The target is a methyl-accepting transducer domain-containing protein from Clostridium.

Target sequence: MHYIYIRILKIKFKSGGYIMEFNNEQISEMDDMSSFISTFEELVKHIKFIEEISGDINDVASKTNLLALNASIEAARAGEAGRGFSVVAEEVKKLSVSTKELVLSMNDAVKKIYSLTEEANDKIDKFKAKK

Starting minibinder: SEVEEILRLPEAMGKLSIEELQEVVAELAPAALRMDEAKSAEEVEKVKEEAKAEAEKFENPNMAEWAKLMLDRLAKRFKKRFQ

Predicted starting complex, target first:
């Protein structure tokens, strides 16, 4: 890997008819930064996946609300015989509330992670500017 | 963990259609009534185990899984009356 990087760097810096060379310390720093950027991009992909899961769970919360409504309607129609449906409906509604609260917490965590990734990207840009 | 426990019900629920979920609710309603009328934590637990045995009869294992998770949740709620 390191040998291949050295060769690629020599090819990339042909300007004005000469090859620009980096010493081993500079190549090691560029390799570390490239590895960091790759890891960072992978992290962003995982964050996007978490957002997708959060959306899927929110859809389940909507289905849960519909189920609770349907059970409540059945309970109202059945009178005394419908008390079992009413019990299940109430518990399904509580589940929906808990699921929505979890989704909100996940969204807040995602926002915090995006804020940290933006801050990290700014630090990367400042590092590149020093070179 | 707490997050994994909280997510089990939504995840199991996401594998089922609204029609399948309504069928499970209808199956659970008699058990929920018996738990509501129970006079002890032991009676709630007995109703839960009997209802879980009936839930195993669903051909769709995802319906059985969701039913059992809901029964655990219902039993936990009703047992609190006797603490």
């Amino acid at each position: 890997m390191h040998y291949i990087y050295i060769r690629i760097l020599k090819i990339k810096f042909k300007s004005g008819g000469y090859i620009m060379e980096f010493n081993n310390e500079q190549i090691s720093e560029m390799d570390d930064m490239s590895s960091f950027i790759s890891t960072f991009e992978e992290l962003v992909k995982h964050i996007k996946f978490i957002e997708e899961i959060s959306g899927d769970i929110n859809d389940v919360a909507s289905k849960t609300n519909l189920l609770a409504l349907n059970a409540s309607i059945e309970a109202a129609r059945a009178g005394e015989a419908g008390r079992g449906f009413s019990v299940v409906a109430e518990e399904v509604k509580k589940l929906s509330v808990s699921t929505k609260e979890l989704v909100l917490s996940m969204n807040d965590a995602v926002k915090k992670i995006y804020s940290l990734t933006e801050e990290a990207n700014d630090k990367i840009d400042k590092f590149k500017a020093k070179k | 963990s707490e997050v994994e426990e909280i997510l089990r019900l939504p995840e199991a629920m996401g594998k089922l259609s609204i029609e399948e979920l309504q069928e499970v609710v209808a199956e659970l309603a008699p058990a929920a009534l018996r738990m509501d009328e129970a006079k002890s934590a032991e009676e709630v637990e007995k109703v839960k185990e009997e209802a879980k045995a009936e839930a195993e009869k669903f051909e769709n294992p995802n319906m059985a899984e969701w039913a059992k998770l809901m029964l655990d949740r219902l039993a936990k709620r009703f047992k609190k009356r006797f603490q």

All structures and binding outcomes here are computed predictions, not measurements.

## Mutant 1

Problem: Binder R81, in helix 4, has no steady contact with the target. What does R81N do?

Solution: The modelled interface is about as good as before, so the starting design remains the incumbent. N81 also makes no steady contact, although binder I6 now meets target L102.

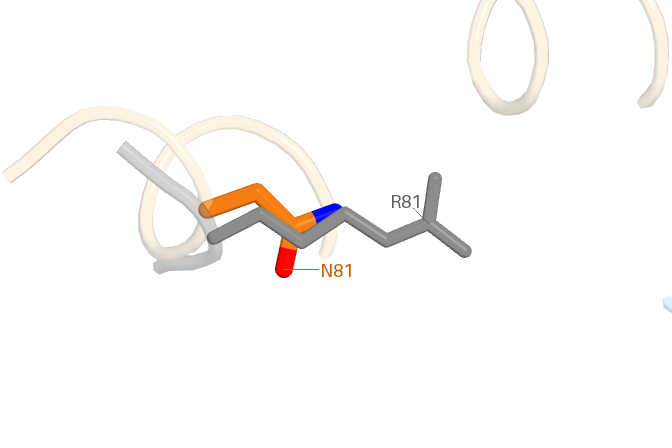
R81N, with no target residue near enough to draw; close-ups show old side chains gray, new ones orange and target residues blue. Each close-up shows one of several predicted models, with close polar atoms joined by dashes; the text follows the consensus of the predictions, so the two can differ.

## Mutant 2

Problem: In binder helix 2, V25 rests against target L67, F85 and V88, and A32 against target V87. How does V25L with A32M fare?

Solution: The mutant is predicted to bind far worse and is dropped. It cannot be placed reliably on the target, so its contacts are unknown. Either larger side chain might crowd the interface.

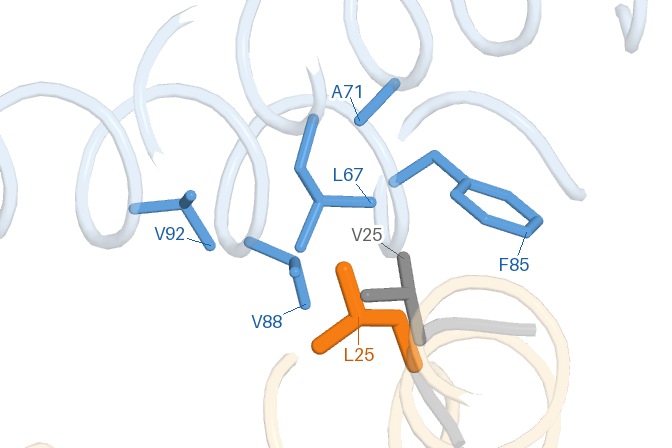
V25L with target L67, F85 and V88.

## Mutant 3

Problem: Binder I18, in helix 2, touches target L66 and L67. What follows from I18M?

Solution: The modelled interface improves, making this the incumbent. M18 keeps both leucines and adds target K63, while binder M13 loses target L67. Flexible, unbranched methionine probably spreads better across this patch.

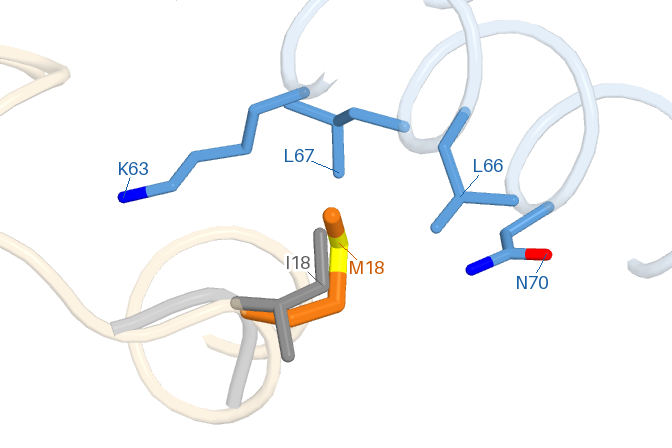
I18M with target K63, L66 and L67.

## Mutant 4

Problem: Binder M13, in helix 1, touches target T64 and forms a backbone hydrogen bond with target K63. Binder M18 covers target K63, L66 and L67. What happens with M13G and M18E?

Solution: The modelled interaction gets weaker, and the incumbent stays. G13 has no steady contact, and E18 trades its packing for a hydrogen bond to target N70. Binder V25 and W66 also lose target L67. Reduced nonpolar cover may be responsible, as may glycine loosening the helix.

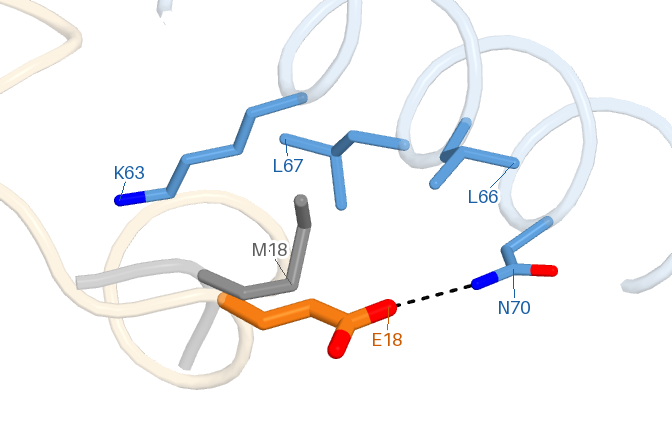
M18E with target K63, L66, L67 and N70.

## Mutant 5

Problem: Binder M13 contacts target K63 and T64, while R77, in helix 4, forms salt bridges with target E90 and E91 near the like-charged K94. What do M13F and R77I do together?

Solution: The modelled interface deteriorates sharply, and neither swap is kept. F13 touches target V60, K63, T64 and L67 but lacks the backbone hydrogen bond, and I77 merely rests on target E91. The added packing apparently cannot offset the lost polar bonds, though the swaps' effects cannot be separated.

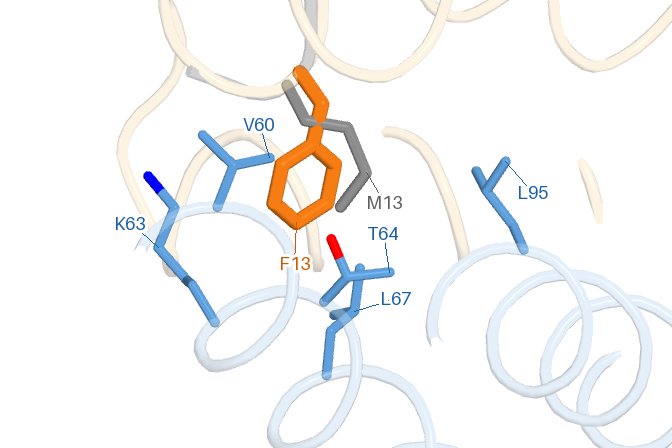
M13F with target V60, K63, T64 and L67.

## Mutant 6

Problem: In binder helix 2, A29 lies against target G84 and F85, and E37 forms a salt bridge with target R83. How does A29I with E37Q compare?

Solution: Predicted binding is much worse, so the incumbent stands. I29 keeps its partners, but neutral Q37 loses the bridge. Binder V25 and A26 leave target F85, and binder A32 leaves target V87. Isoleucine may wedge the helices apart, and the missing charge may also matter.

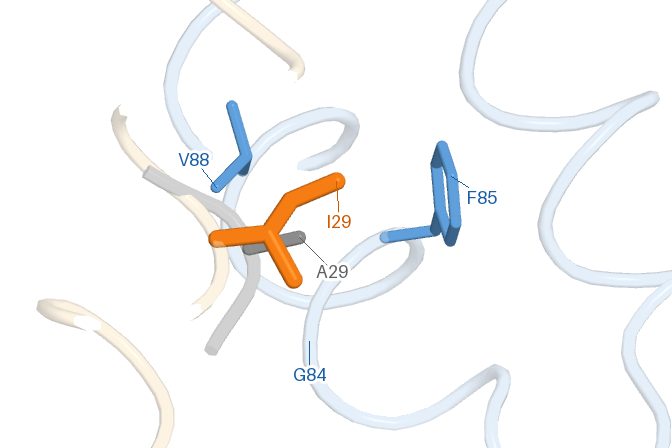
A29I with target G84, F85 and V88.

## Mutant 7

Problem: Binder I6, in helix 1, touches target L102. What comes of I6L?

Solution: The modelled interaction holds steady, and the swap is not adopted. L6 only grazes target L102, suggesting that this contact contributes little.

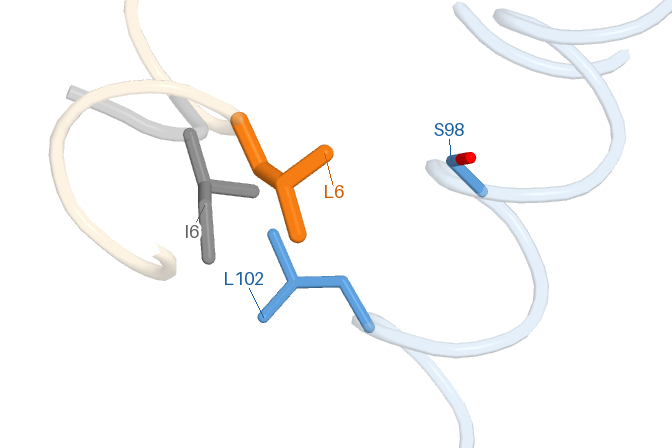
I6L with target S98 and L102.

## Mutant 8

Problem: Binder Q22, in helix 2, brushes target L67 and N70, and binder R77 bridges to target E90 and E91. What is the effect of Q22E with R77K?

Solution: The mutant is predicted to bind about equally well, leaving the incumbent in place. E22 hydrogen-bonds to target N70 and K77 keeps both salt bridges, while binder M70 and R73 stop packing against target E91. Lysine's positive charge seems able to stand in for arginine's.

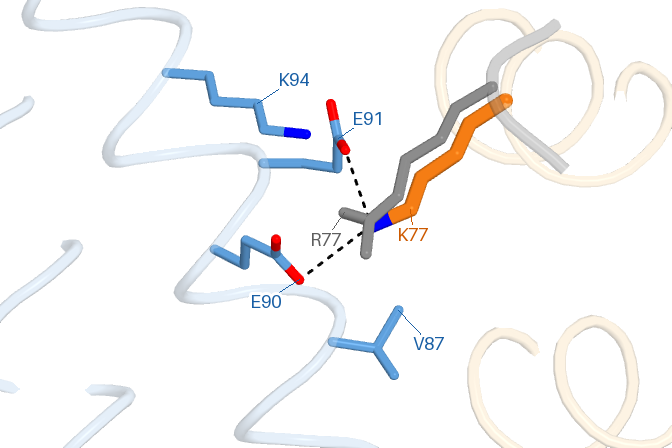
R77K with target E90, E91 and K94.

## Mutant 9

Problem: Binder L33, in helix 2, leans on target R83. What does L33Y change?

Solution: The modelled interface is no better or worse, and L33 stays. Y33 keeps the packing and adds a hydrogen bond to target R83, which may gain little if water competes for it.

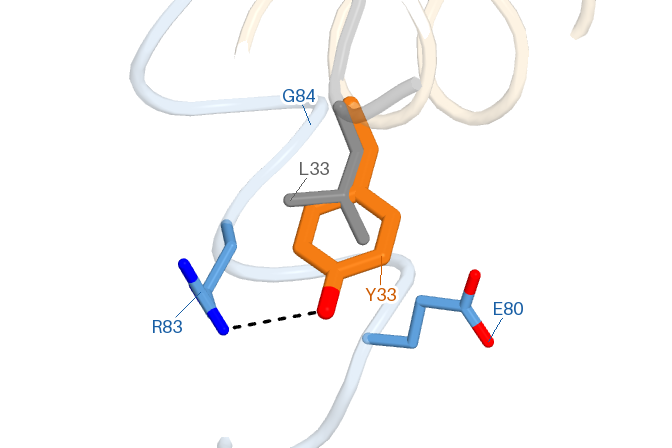
L33Y with target E80, R83 and G84.

## Mutant 10

Problem: Binder L21, in helix 2, touches target K63 and L67. How does L21V fare?

Solution: The modelled interaction weakens, so L21 is retained. V21 reaches only target L67, which binder W66 no longer touches. Valine is probably too short to fill this space.

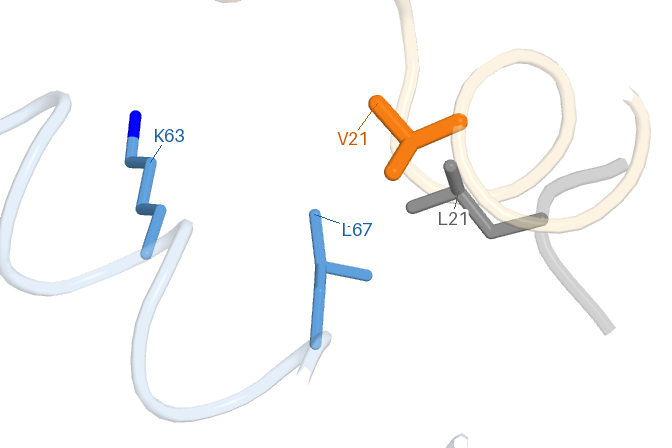
L21V with target K63 and L67.

## Mutant 11

Problem: Binder L16, in the loop between helices 1 and 2, hydrogen-bonds to target K63 through its backbone. What happens with L16F?

Solution: This mutant is predicted to bind worse and is set aside. F16 has no steady contact, and binder M18, L21 and V25 lose target L66, K63 and L67, respectively. The ring may shift the loop, showing how a side chain could matter even where the backbone makes the bond.

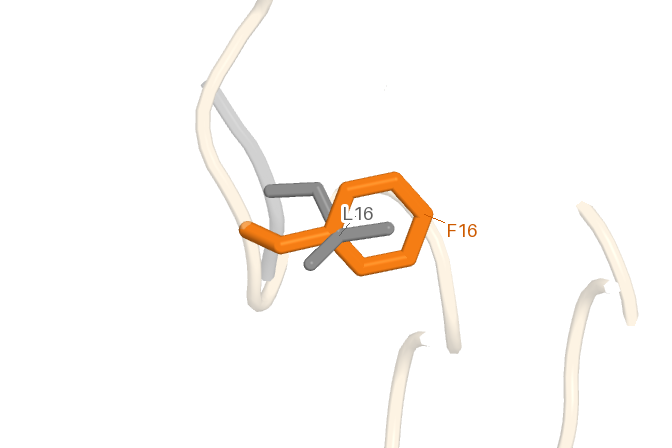
L16F, with no target residue near enough to draw.

## Mutant 12

Problem: In binder helix 1, V3 has no steady contact, while M13 touches target T64 and bonds to target K63 through its backbone. What results from V3T with M13A?

Solution: The modelled interaction gets stronger, and both swaps enter the incumbent. T3 meets target L102, while A13 gives up target T64 but keeps the hydrogen bond. Small, helix-friendly alanine may preserve a geometry absent from the glycine and phenylalanine mutants, but neither swap can be credited alone.

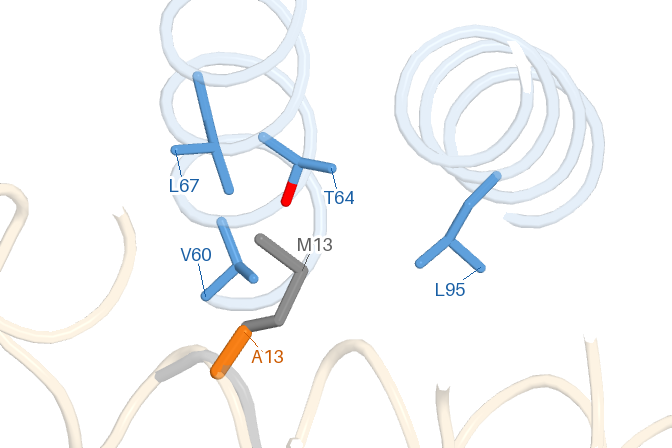
M13A with target V60, T64, L67 and L95.

## Mutant 13

Problem: Binder L9, in helix 1, sits against target L95. What does L9F do?

Solution: Predicted binding is essentially unchanged, as is the incumbent. F9 touches the same leucine, so either nonpolar side chain seems adequate.

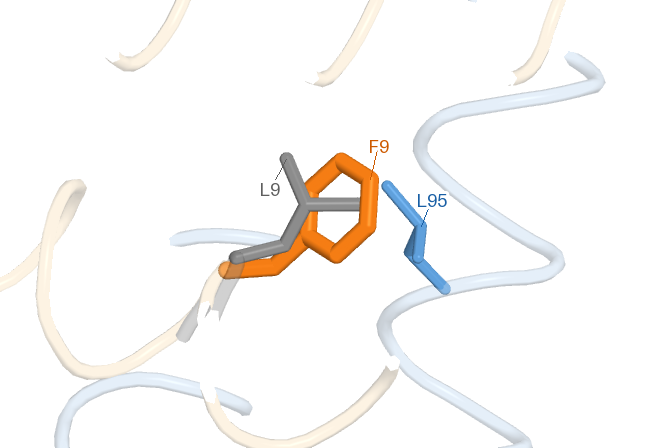
L9F with target L95.

## Mutant 14

Problem: Binder P10, in helix 1, touches target V60 and T99. How does P10V compare?

Solution: The modelled interface improves, and this mutant becomes the incumbent. V10 contacts target I57 and V60, and binder M70 gains target V92. Valine probably suits this nonpolar pair, and it restores the backbone NH that proline lacks.

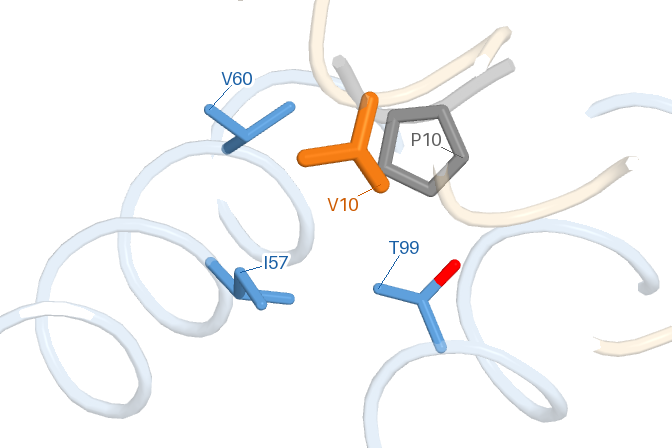
P10V with target I57, V60 and T99.

## Mutant 15

Problem: Binder V10 touches target I57 and V60, and binder M18 covers target K63, L66 and L67. What follows from V10M with M18K?

Solution: The modelled interaction becomes far weaker, and both swaps are discarded. M10 adds target L95 and T99, but K18 only skims target K63, and binder W66 loses target L67. Placing a positive charge by that lysine and the two leucines is a plausible cause, though crowding by M10 cannot be excluded.

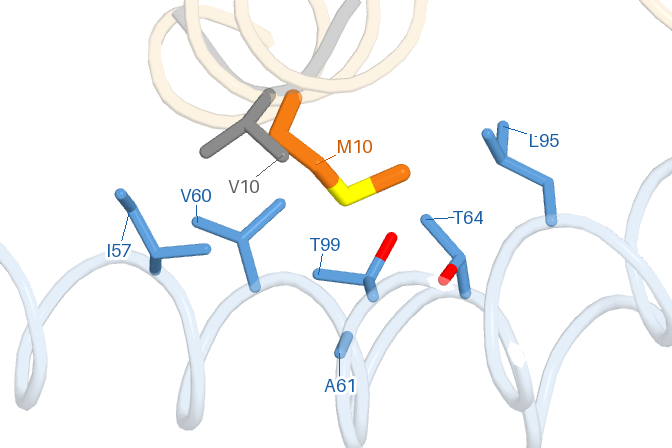
V10M with target I57, V60, L95 and T99.

## Mutant 16

Problem: Binder D36, in helix 2, touches target V87. What comes of D36A?

Solution: The modelled interface is comparable, and D36 stays. A36 hardly reaches target V87, so this contact appears dispensable.

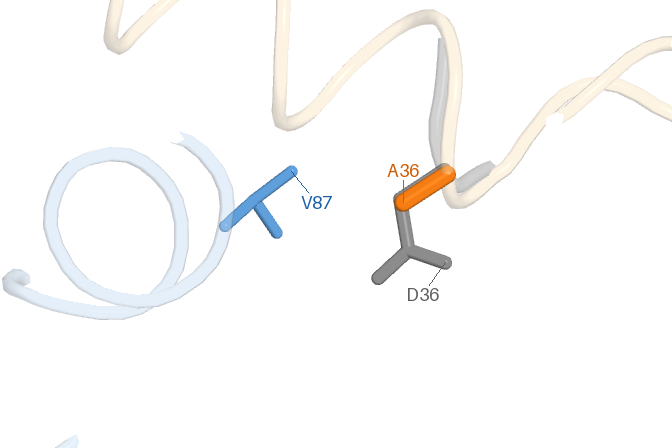
D36A with target V87.

## Mutant 17

Problem: Binder V25 rests against target L67, F85 and V88, and binder W66, in helix 4, touches target L67. How does V25F with W66F fare?

Solution: The mutant is predicted to bind much worse, so the incumbent remains. F25 exchanges target F85 for V92, F66 has no steady contact, and binder A13 loses its bond to target K63. As with V25L, bulk at position 25 may disturb the fit, but both mutants carry a second swap.

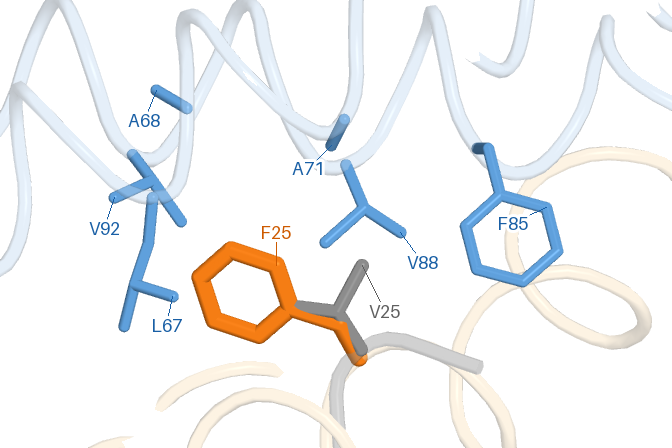
V25F with target L67, F85, V88 and V92.

## Mutant 18

Problem: Binder E20, in helix 2, makes no steady target contact. What does E20Q do?

Solution: The modelled interaction is about the same, and the swap is not kept. Q20 likewise lacks a partner, so the charge here probably matters little.

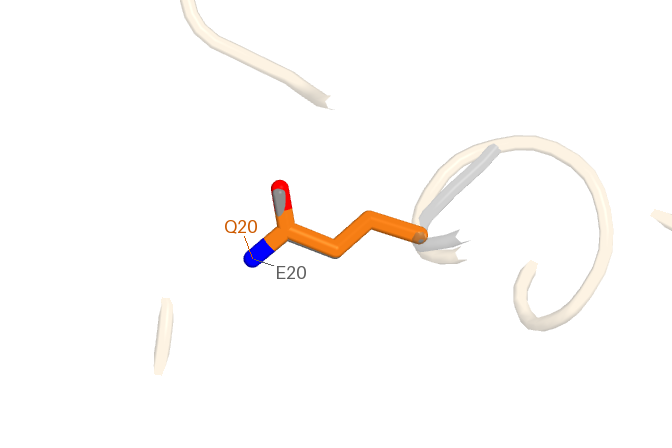
E20Q, with no target residue near enough to draw.

## Mutant 19

Problem: Binder Q22 now rests on target L67. What is the effect of Q22M?

Solution: Predicted binding stays level, and the incumbent is unchanged. M22 touches target L67, N70 and A71, while binder M70 loses target V92. The contacts give no clear reason why the wider reach brings no gain.

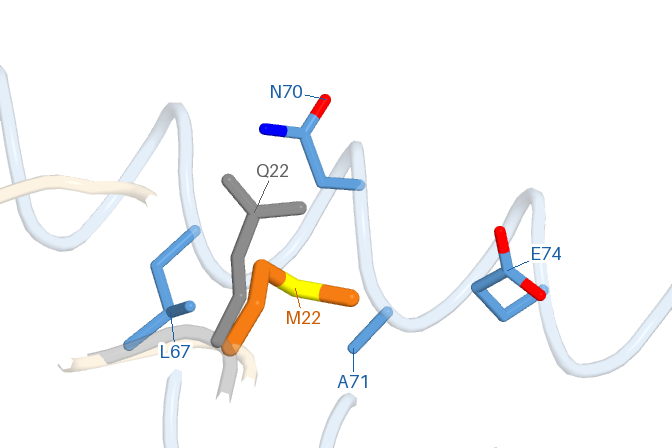
Q22M with target L67, N70 and A71.

## What the target wants

The best design is mutant 14, which carries V3T, P10V, M13A and I18M. It is predicted to bind far better than the start, with a confidently modelled interface.

Final sequence: SETEEILRLVEAAGKLSMEELQEVVAELAPAALRMDEAKSAEEVEKVKEEAKAEAEKFENPNMAEWAKLMLDRLAKRFKKRFQ

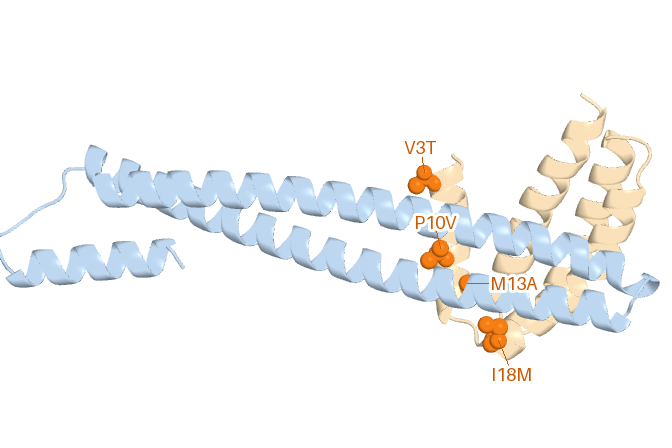
The final complex, with the target pale blue, the binder pale orange and side chains that differ from the start as orange spheres.

The predictions favor well-fitted nonpolar side chains on the target's helices: binder V10 against target I57 and V60, and binder M18 and L21 around target K63 and L67. Binder L16 and A13, the latter introduced alongside T3, hold target K63 through their backbones.

Evidence from paired swaps is less certain. It favors compact binder V25, A29 and A32 along target G84 to V88, and binder W66 against target L67. It also supports a positive residue at binder position 77 for target E90 and E91, and a negative one at binder position 37 for target R83.

The predictions argue against shortening binder L21 or placing phenylalanine at binder position 16 and, more tentatively, against charge at 18, glycine or phenylalanine at 13, and bulk at 25 or 29. Binder positions 6, 9, 20, 22, 33, 36 and 81 tolerate the swaps tried, and extra contacts alone do not ensure better predicted binding.